Designing a small binder for NfuA

A tyrosine on one of the target's strands, with hydrophobic residues on one side and acidic ones on the other, marks this site on the bacterial Fe/S biogenesis protein NfuA. Our 63-residue binder meets it with two helices and a strand. All structures and changes in binding here are predictions, not measurements.

Target sequence: MIIRITDAAQNHFEDLISTQKEGTQIRVFVMNPGTPAAECGVSYCSVDDIELTDTQIKFNKFLVYIDELSLPYLEGAEIDLISDKLGSQLTLKAPNARIPQISQDASLAERVEYMLISKINPQLAQHNGRVSLIDITEEGYAILQFGGACNGCSMIDITLKNGIEKELLAAVPDLKGVLDITEHQHGKHSYY

Starting binder: DRLSEREFLNFFFMFFQMYYRFRRRLRGGNSRRLKRLLRLFEELFRRFRERYRRFFFAFRARR

This is the structural model for those sequences.
Amino acid sequence: MIIRITDAAQNHFEDLISTQKEGTQIRVFVMNPGTPAAECGVSYCSVDDIELTDTQIKFNKFLVYIDELSLPYLEGAEIDLISDKLGSQLTLKAPNARIPQISQDASLAERVEYMLISKINPQLAQHNGRVSLIDITEEGYAILQFGGACNGCSMIDITLKNGIEKELLAAVPDLKGVLDITEHQHGKHSYY
Amino acid sequence: DRLSEREFLNFFFMFFQMYYRFRRRLRGGNSRRLKRLLRLFEELFRRFRERYRRFFFAFRARR
């Protein structure tokens, strides 16, 4: 099941739908999918809102429509209704909503840049650092430029740079290695 | 202050329905004005979510 909806949430959705125009169902979608700003939305779905490319999921008393673009980001999602002393709260957990999805047709440079934006730079931002892709060499090496706290301090953590290199090589198998732009300028750093 | 749970959820479902329709219309274009309007929509949503935290269904990232 791509999306799980608890019985409590389903009962509330059924009640909400009952007040709407006949044929109205539910839509689940992701705003700004695959970015740190991703959020999930749950809405009414009128007959006129249904798209041919939608995925339809049948629940006991209603249907859920998911648009083609949101679908990969909703894998493993769960919608629940939680009641406490202050009232009821509808929650949605979507573990993949902020995880970027990239085309298999993407170039080597696009794949490297995608990894920097989606995973590496968010981790570096915790330490006021960032890294940029300058170029891909003919041999398949990524030339990186480190900035912020990672740039200019002599004690840039070599372990951190090696970790970034390992992560890029694991995520982008066609990449042959990684070079810091300063290392590229100073002669052969042969093997990355 | 005083919206029932049902009234609050109904409002949000309608709000997200309008948001979805608007985003769908933008799909065929790359207008900076439409992108700016969509960001305004998201900002209004963020402010509304903050004001009514106890009723809001929110994305939760796994740590």
């Amino acid at each position: 099941m791509i999306i799980r909806i608890t019985d409590a949430a389903q009962n509330h959705f059924e009640d909400l739908i009952s007040t709407q125009k006949e044929g109205t169902q539910i839509r689940v979608f992701v705003m700004n999918p695959g970015t740190p700003a991703a959020e999930c939305g749950v809405s009414y779905c009128s007959v006129d809102d249904i798209e041919l490319t939608d995925t339809q999921i049948k629940f006991n008393k209603f249907l859920v429509y998911i648009d083609e673009l949101s679908l990969p980001y909703l894998e493993g999602a769960e919608i629940d209704l939680i009641s406490d002393k202050l009232g009821s709260q509808l929650t949605l957990k979507a573990p993949n909503a902020r995880i970027p999805q990239i085309s298999q047709d993407a170039s080597l440079a696009e794949r490297v840049e995608y990894m920097l934006i989606s995973k590496i730079n968010p981790q570096l931002a915790q330490h006021n650092g960032r890294v940029s892709l300058i170029d891909i060499t003919e041999e398949g090496y990524a030339i990186l430029q480190f900035g912020g706290a990672c740039n200019g301090c002599s004690m840039i953590d070599i372990t951190l740079k090696n970790g970034i290199e390992k992560e890029l090589l694991a995520a982008v198998p066609d990449l042959k290695g990684v070079l810091d732009i300063t290392e590229h300028q100073h002669g052969k750093h042969s093997y990355y | 202050d005083r919206l029932s749970e049902r009234e609050f959820l109904n409002f949000f479902f309608m709000f997200f329905q309008m948001y979805y329709r608007f985003r769908r219309r933008l799909r065929g274009g790359n207008s900076r004005r439409l992108k700016r309007l969509l960001r305004l929509f998201e900002e209004l949503f963020r402010r509304f979510r903050e004001r009514y935290r106890r009723f809001f269904f929110a994305f939760r990232a796994r740590r």

Replacements are always in the binder, and each variant is compared with the parent, the best design so far.

1. Arg24 hydrogen-bonds to the backbone of target Asp49, Glu42 to target Asn32, and Phe57 rests against target Val42, Leu90 and Thr91. Do Arg24 to Tyr, Glu42 to Ile and Phe57 to Leu make a stronger partner? No, a weaker one is predicted. Tyr24 and Ile42 only graze the target and Leu57 loses steady contact, so both polar and hydrophobic losses may contribute.

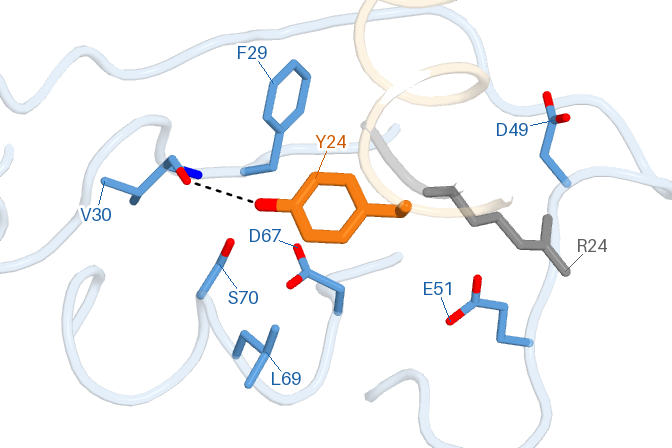
Arg24 to Tyr near target Asp49 and Glu51, with the old side chain gray, the new one orange and target residues blue. Dashes in these pictures mark polar contacts in a single prediction; a bond that most other predictions lack is treated as absent in the text.

2. Phe13 nestles among target Phe13, Leu16, Ile26 and Val42 through Tyr44; Glu42 bonds to target Asn32, and Phe56 skims target Leu90. Judge Phe13 to Tyr, Glu42 to Leu and Phe56 to Tyr: does predicted binding drop? Yes, it drops. Tyr56 settles against Leu90, but Leu42 forfeits the hydrogen bond, and Tyr13 bonds to target His12 while leaving Ile26. A hydroxyl may suit that greasy pocket poorly.

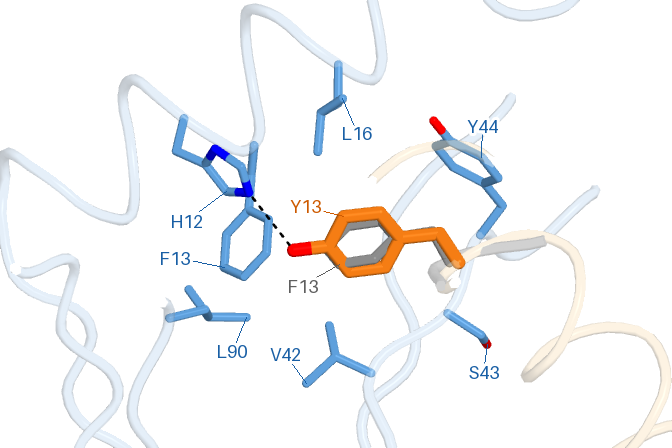
Phe13 to Tyr near target His12, Phe13, Leu16 and Val42.

3. Arg6 pairs with target Asp15, Gln17 hydrogen-bonds to target Ser46 and Asp49, and Phe55 brushes target Ser88. Are Arg6 to Ser, Gln17 to Ser and Phe55 to Met likely to hurt? Yes, they likely do. The Asp15 salt bridge goes, and Ser17 bonds only to the backbone of target Tyr44, apparently too short to reach glutamine's partners.

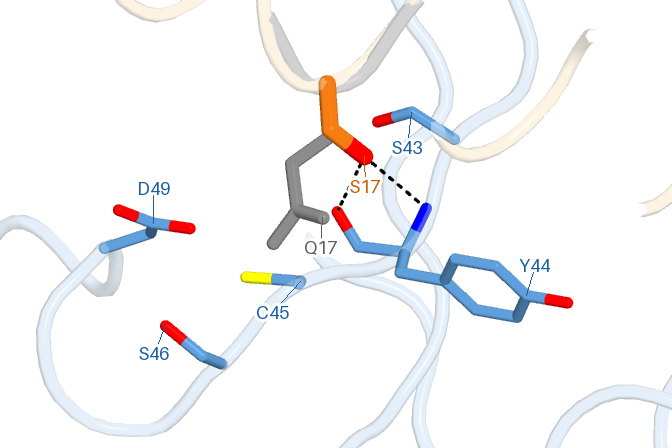
Gln17 to Ser near target Tyr44, Ser46 and Asp49.

4. Gln17 also leans on target Tyr44, Tyr20 hydrogen-bonds to target Arg27 and Glu51, and Arg60 pairs its backbone with target Leu92. Do Gln17 to Arg, Tyr20 to Met and Arg60 to Pro give a stronger partner? No, a far weaker one is predicted, with no reliable placement. Methionine lacks the hydroxyl and proline the backbone NH, so several bonds may fail together.

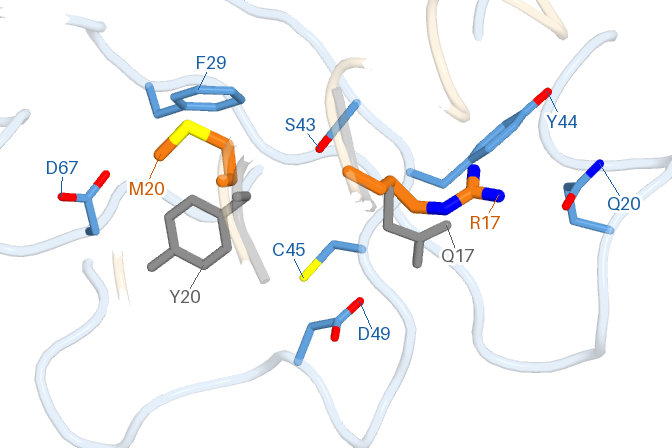
Tyr20 to Met and Gln17 to Arg, laid onto the parent's pose, near target Phe29, Tyr44 and Asp49.

5. Arg6 pairs with target Asp15, Met14 lies against target Tyr44, and Arg60 holds target Leu92 through its backbone. Consider Arg6 to Gln, Met14 to His and Arg60 to Tyr: does computed binding fall? No, it climbs, and all three carry forward in a new parent. Gln6 rests on target Leu16, and His14 keeps Tyr44 while bonding to target Gln20. Tyr60 lies over target Thr91 and Lys93 and extends the backbone pairing to Ala94. Together, these gains seem to outweigh the lost salt bridge.

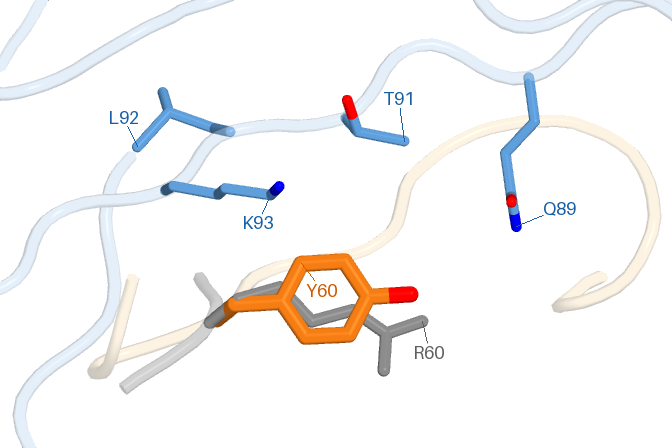
Arg60 to Tyr near target Thr91, Leu92 and Lys93.

6. Phe13 fills its pocket, Tyr19 covers target Phe29 and Met31, and Tyr20 bonds to target Arg27 and Glu51. Should we expect harm from Phe13 to Leu, Tyr19 to Ala and Tyr20 to Phe? Yes, severe harm is predicted, and the binder finds no dependable position. Losing two rings and a bonding hydroxyl plausibly undermines the first helix's grip.

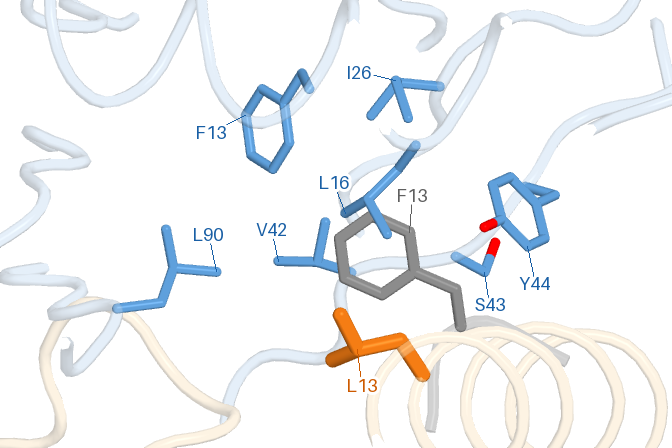
Phe13 to Leu, laid onto the parent's pose, near target Phe13, Leu16, Ile26 and Val42.

7. His14 bonds to target Gln20, Arg23 to the backbone of target Val30, and Arg24 to that of target Asp48 and Asp49. Would His14 to Met, Arg23 to Val and Arg24 to Glu make a stronger partner? No, a much weaker one is expected, and its placement is uncertain. All three lose hydrogen-bond donors, and Glu24 would bring negative charge to an acidic patch.

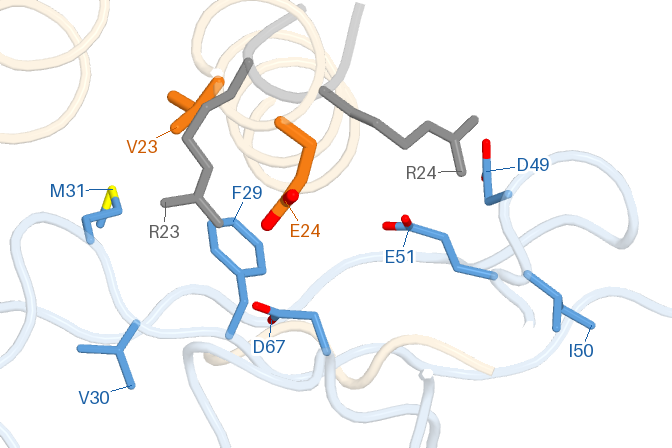
Arg24 to Glu and Arg23 to Val, laid onto the parent's pose, near target Val30, Asp49 and Glu51.

8. Arg23 bonds to target Val30, Arg54 grazes target Gln89, and Ala58 pairs its backbone with target Leu90 and Leu92. Judge Arg23 to Tyr, Arg54 to His and Ala58 to Phe: does modelled binding drop? No, it rises, and this becomes the parent. Tyr23 and His54 touch only lightly, while Phe58 lodges against target Cys40 and Leu92. Phe57 takes over the backbone pairing, suggesting that the strand slides by one residue and buries the new ring.

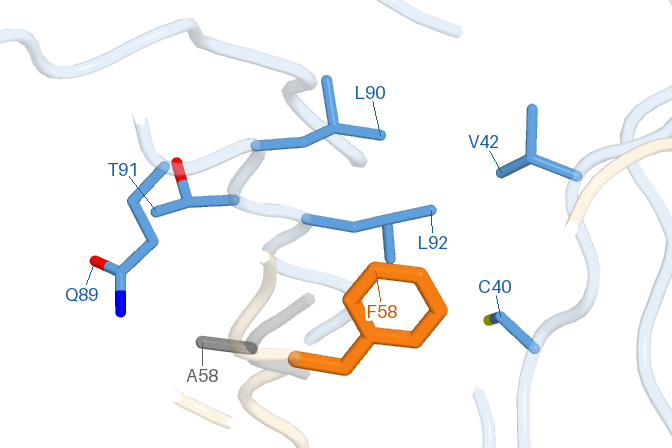
Ala58 to Phe near target Cys40, Leu90 and Leu92.

9. Phe56 lies against target Leu90; Tyr60 now bonds to target Glu39 and Cys40 and touches Ala94, Ala97 and Arg98; Arg63 skims target Asn96. Are Phe56 to Ile, Tyr60 to Gly and Arg63 to Gln likely to hurt? Yes, predicted binding weakens. Ile56 keeps Leu90 and adds target Leu92, but Gly60 makes only glancing contact, so the missing tyrosine is the likeliest cause.

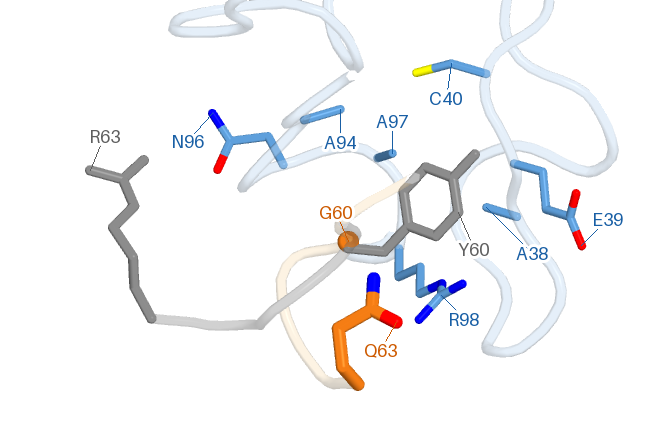
Tyr60 to Gly and Arg63 to Gln near target Glu39, Cys40, Ala94 and Arg98.

10. Tyr19 covers target Phe29 and Met31, Phe45 on the second helix meets target Met31 and Glu39, and Arg63 hardly engages. Do Tyr19 to Phe, Phe45 to Leu and Arg63 to His yield a stronger partner? No, a far weaker one is computed. Phe19 retains only Met31, while Leu45 and His63 make no lasting contact. Binder Phe16 also leaves Met31, suggesting that the aromatic cluster around it loosens.

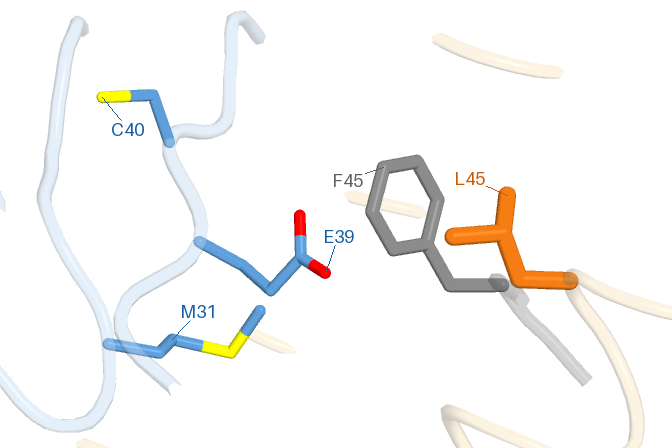
Phe45 to Leu near target Met31, Glu39 and Cys40.

11. Glu5 hydrogen-bonds to target His12, Arg49 pairs with target Glu39, and Ala61 brushes target Pro95. With Glu5 to Leu, Arg49 to Asn and Ala61 to Val, does predicted binding drop? Yes, it does. Leu5 still touches His12 but cannot hydrogen-bond with its side chain, Asn49 loses the salt bridge, and Val61 adds little. These polar links seem worth keeping.

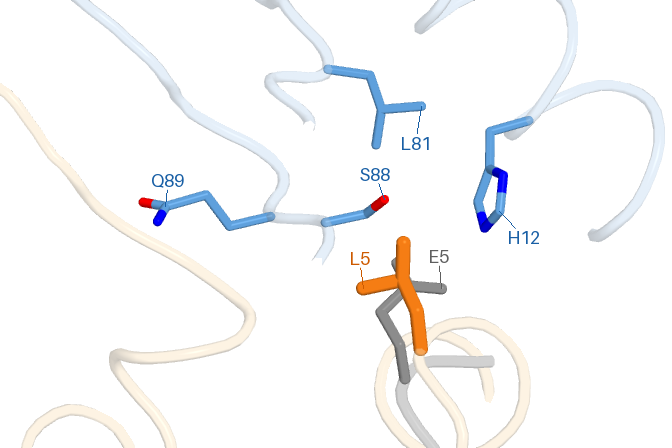
Glu5 to Leu near target His12 and Ser88.

12. Phe13 occupies its pocket, Phe45 meets target Met31, and Phe58 sits against target Cys40 and Leu92. Will Phe13 to Tyr, Phe45 to Gln and Phe58 to Ala harm the interaction? Yes, greatly, the prediction says. Tyr13 again gains target His12 and loses Ile26, Gln45 disengages, and Ala58 offers only backbone bonds. Hydrophobic burial probably suffers at all three places.

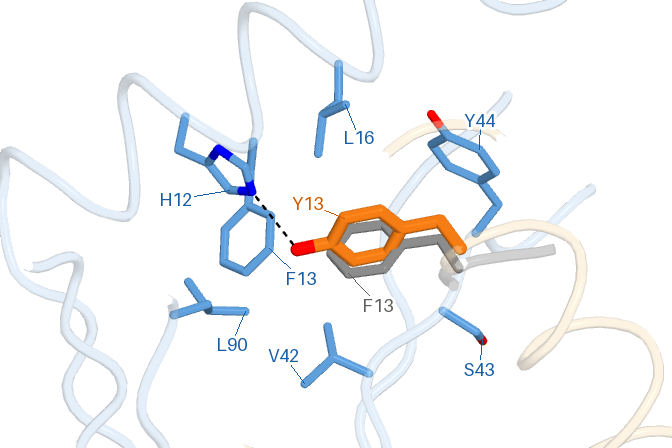
Phe13 to Tyr near target His12, Leu16, Val42 and Tyr44.

13. Asn10 bonds to target Gln20 and Tyr44, Tyr19 covers target Phe29 and Met31, and Phe57 pairs with the backbone of target Leu90 and Leu92. Do Asn10 to Asp, Tyr19 to Met and Phe57 to Asn give a stronger partner? No, a weaker one is expected. Asp10 and Asn57 preserve those bonds, but Met19 loses its hold, which points toward the missing ring at position 19.

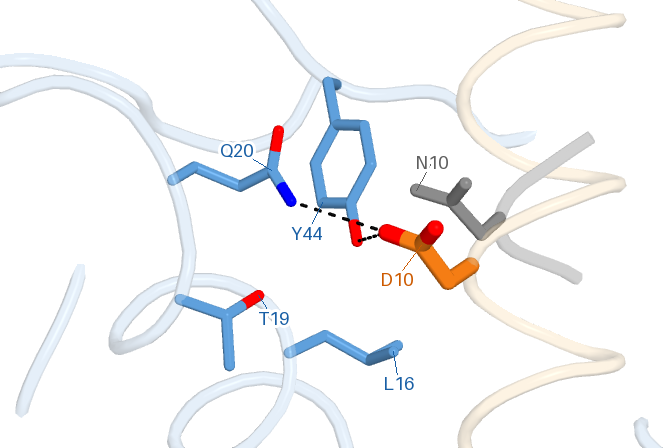
Asn10 to Asp, with the parent laid onto the new pose, near target Gln20 and Tyr44.

14. Phe13 sits in its pocket, Phe16 spans target Phe29, Met31 and Gly41 through Ser43, and Phe55 bonds by its backbone to target Leu90. Judge Phe13 to Tyr, Phe16 to Tyr and Phe55 to Met: does computed binding fall? Yes, steeply, and no trustworthy arrangement emerges. Burying two hydroxyls may be costly, though there are no contacts to confirm this.

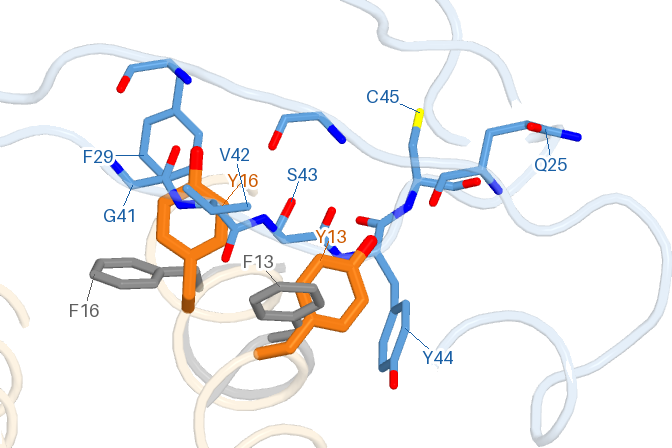
Phe13 to Tyr and Phe16 to Tyr, laid onto the parent's pose, near target Phe29, Val42 and Tyr44.

15. Gln17 bonds to target Ser46 and Asp49, Phe55 to target Leu90, and Tyr60 to target Glu39 and Cys40. Are Gln17 to His, Phe55 to Ser and Tyr60 to Gln likely to hurt? Yes, a large loss is predicted. His17 misses Ser46, Ser55 leaves Leu90, and Gln60 makes just a backbone link to target Leu92. The strand appears to slip without its aromatic anchors.

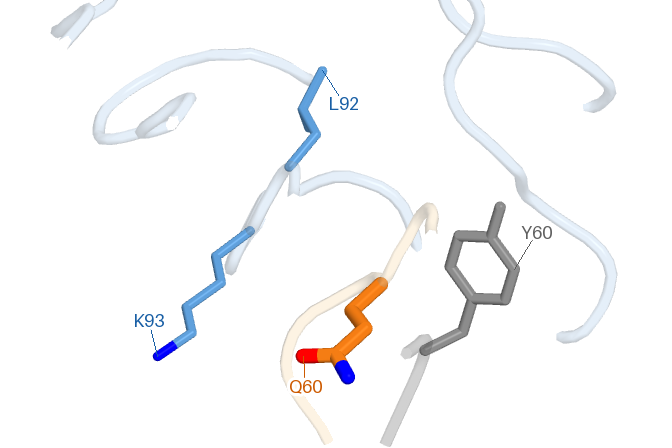
Tyr60 to Gln, with the parent laid onto the new pose, near target Leu92 and Lys93.

16. Glu5 bonds to target His12, Gln17 to target Ser46 and Asp49, and Ala61 skims target Pro95. Would Glu5 to Thr, Gln17 to Phe and Ala61 to Gln make a stronger partner? No, a far weaker one is predicted, without a credible bound position. Phenylalanine cannot supply glutamine's hydrogen bonds, and threonine may fall short of His12.

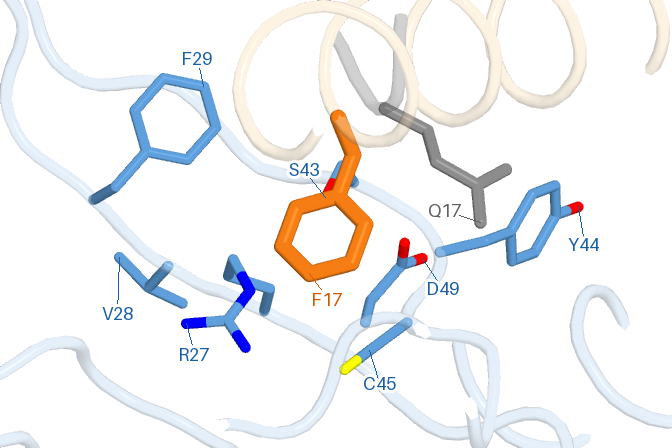
Gln17 to Phe, laid onto the parent's pose, near target Tyr44 and Asp49.

The best design is variant 8, which carries Arg6 to Gln, Met14 to His, Arg23 to Tyr, Arg54 to His, Ala58 to Phe and Arg60 to Tyr. It is predicted to bind far better than the start, with a confidently modelled interface.

Final binder: DRLSEQEFLNFFFHFFQMYYRFYRRLRGGNSRRLKRLLRLFEELFRRFRERYRHFFFFFYARR

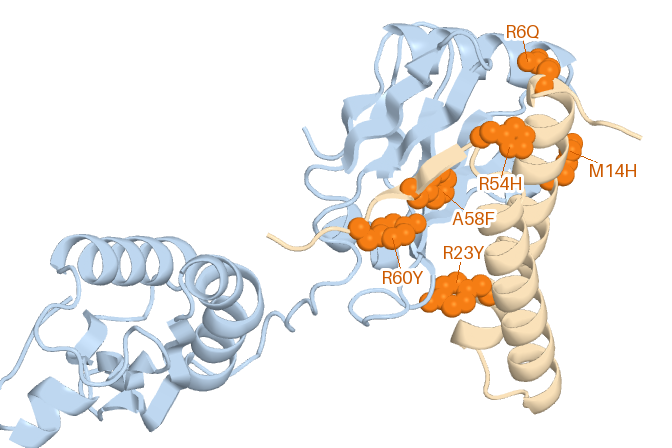
The final complex, with the target pale blue, the binder pale orange and side chains that differ from the start as orange spheres.

What does this target want? Since replacements came in threes, each preference is an inference. The predictions favor phenylalanine at binder positions 13 and 16 against the hydrophobic face around target Val42, with Tyr19 and Phe45 enclosing target Met31. They favor a strand paired along target Leu90 to Ala94, anchored by Phe58 and Tyr60 beside target Cys40.

Around that core, they favor polar side chains of the right reach: Asn10, His14 and Gln17 near target Tyr44, Glu5 at target His12, Tyr20 and Arg24 at target Glu51, and Arg49 at target Glu39. They argue against a hydroxyl at position 13, smaller side chains in place of the anchoring rings, any of the tested substitutes for Gln17, and negative charge facing the target's acidic patch.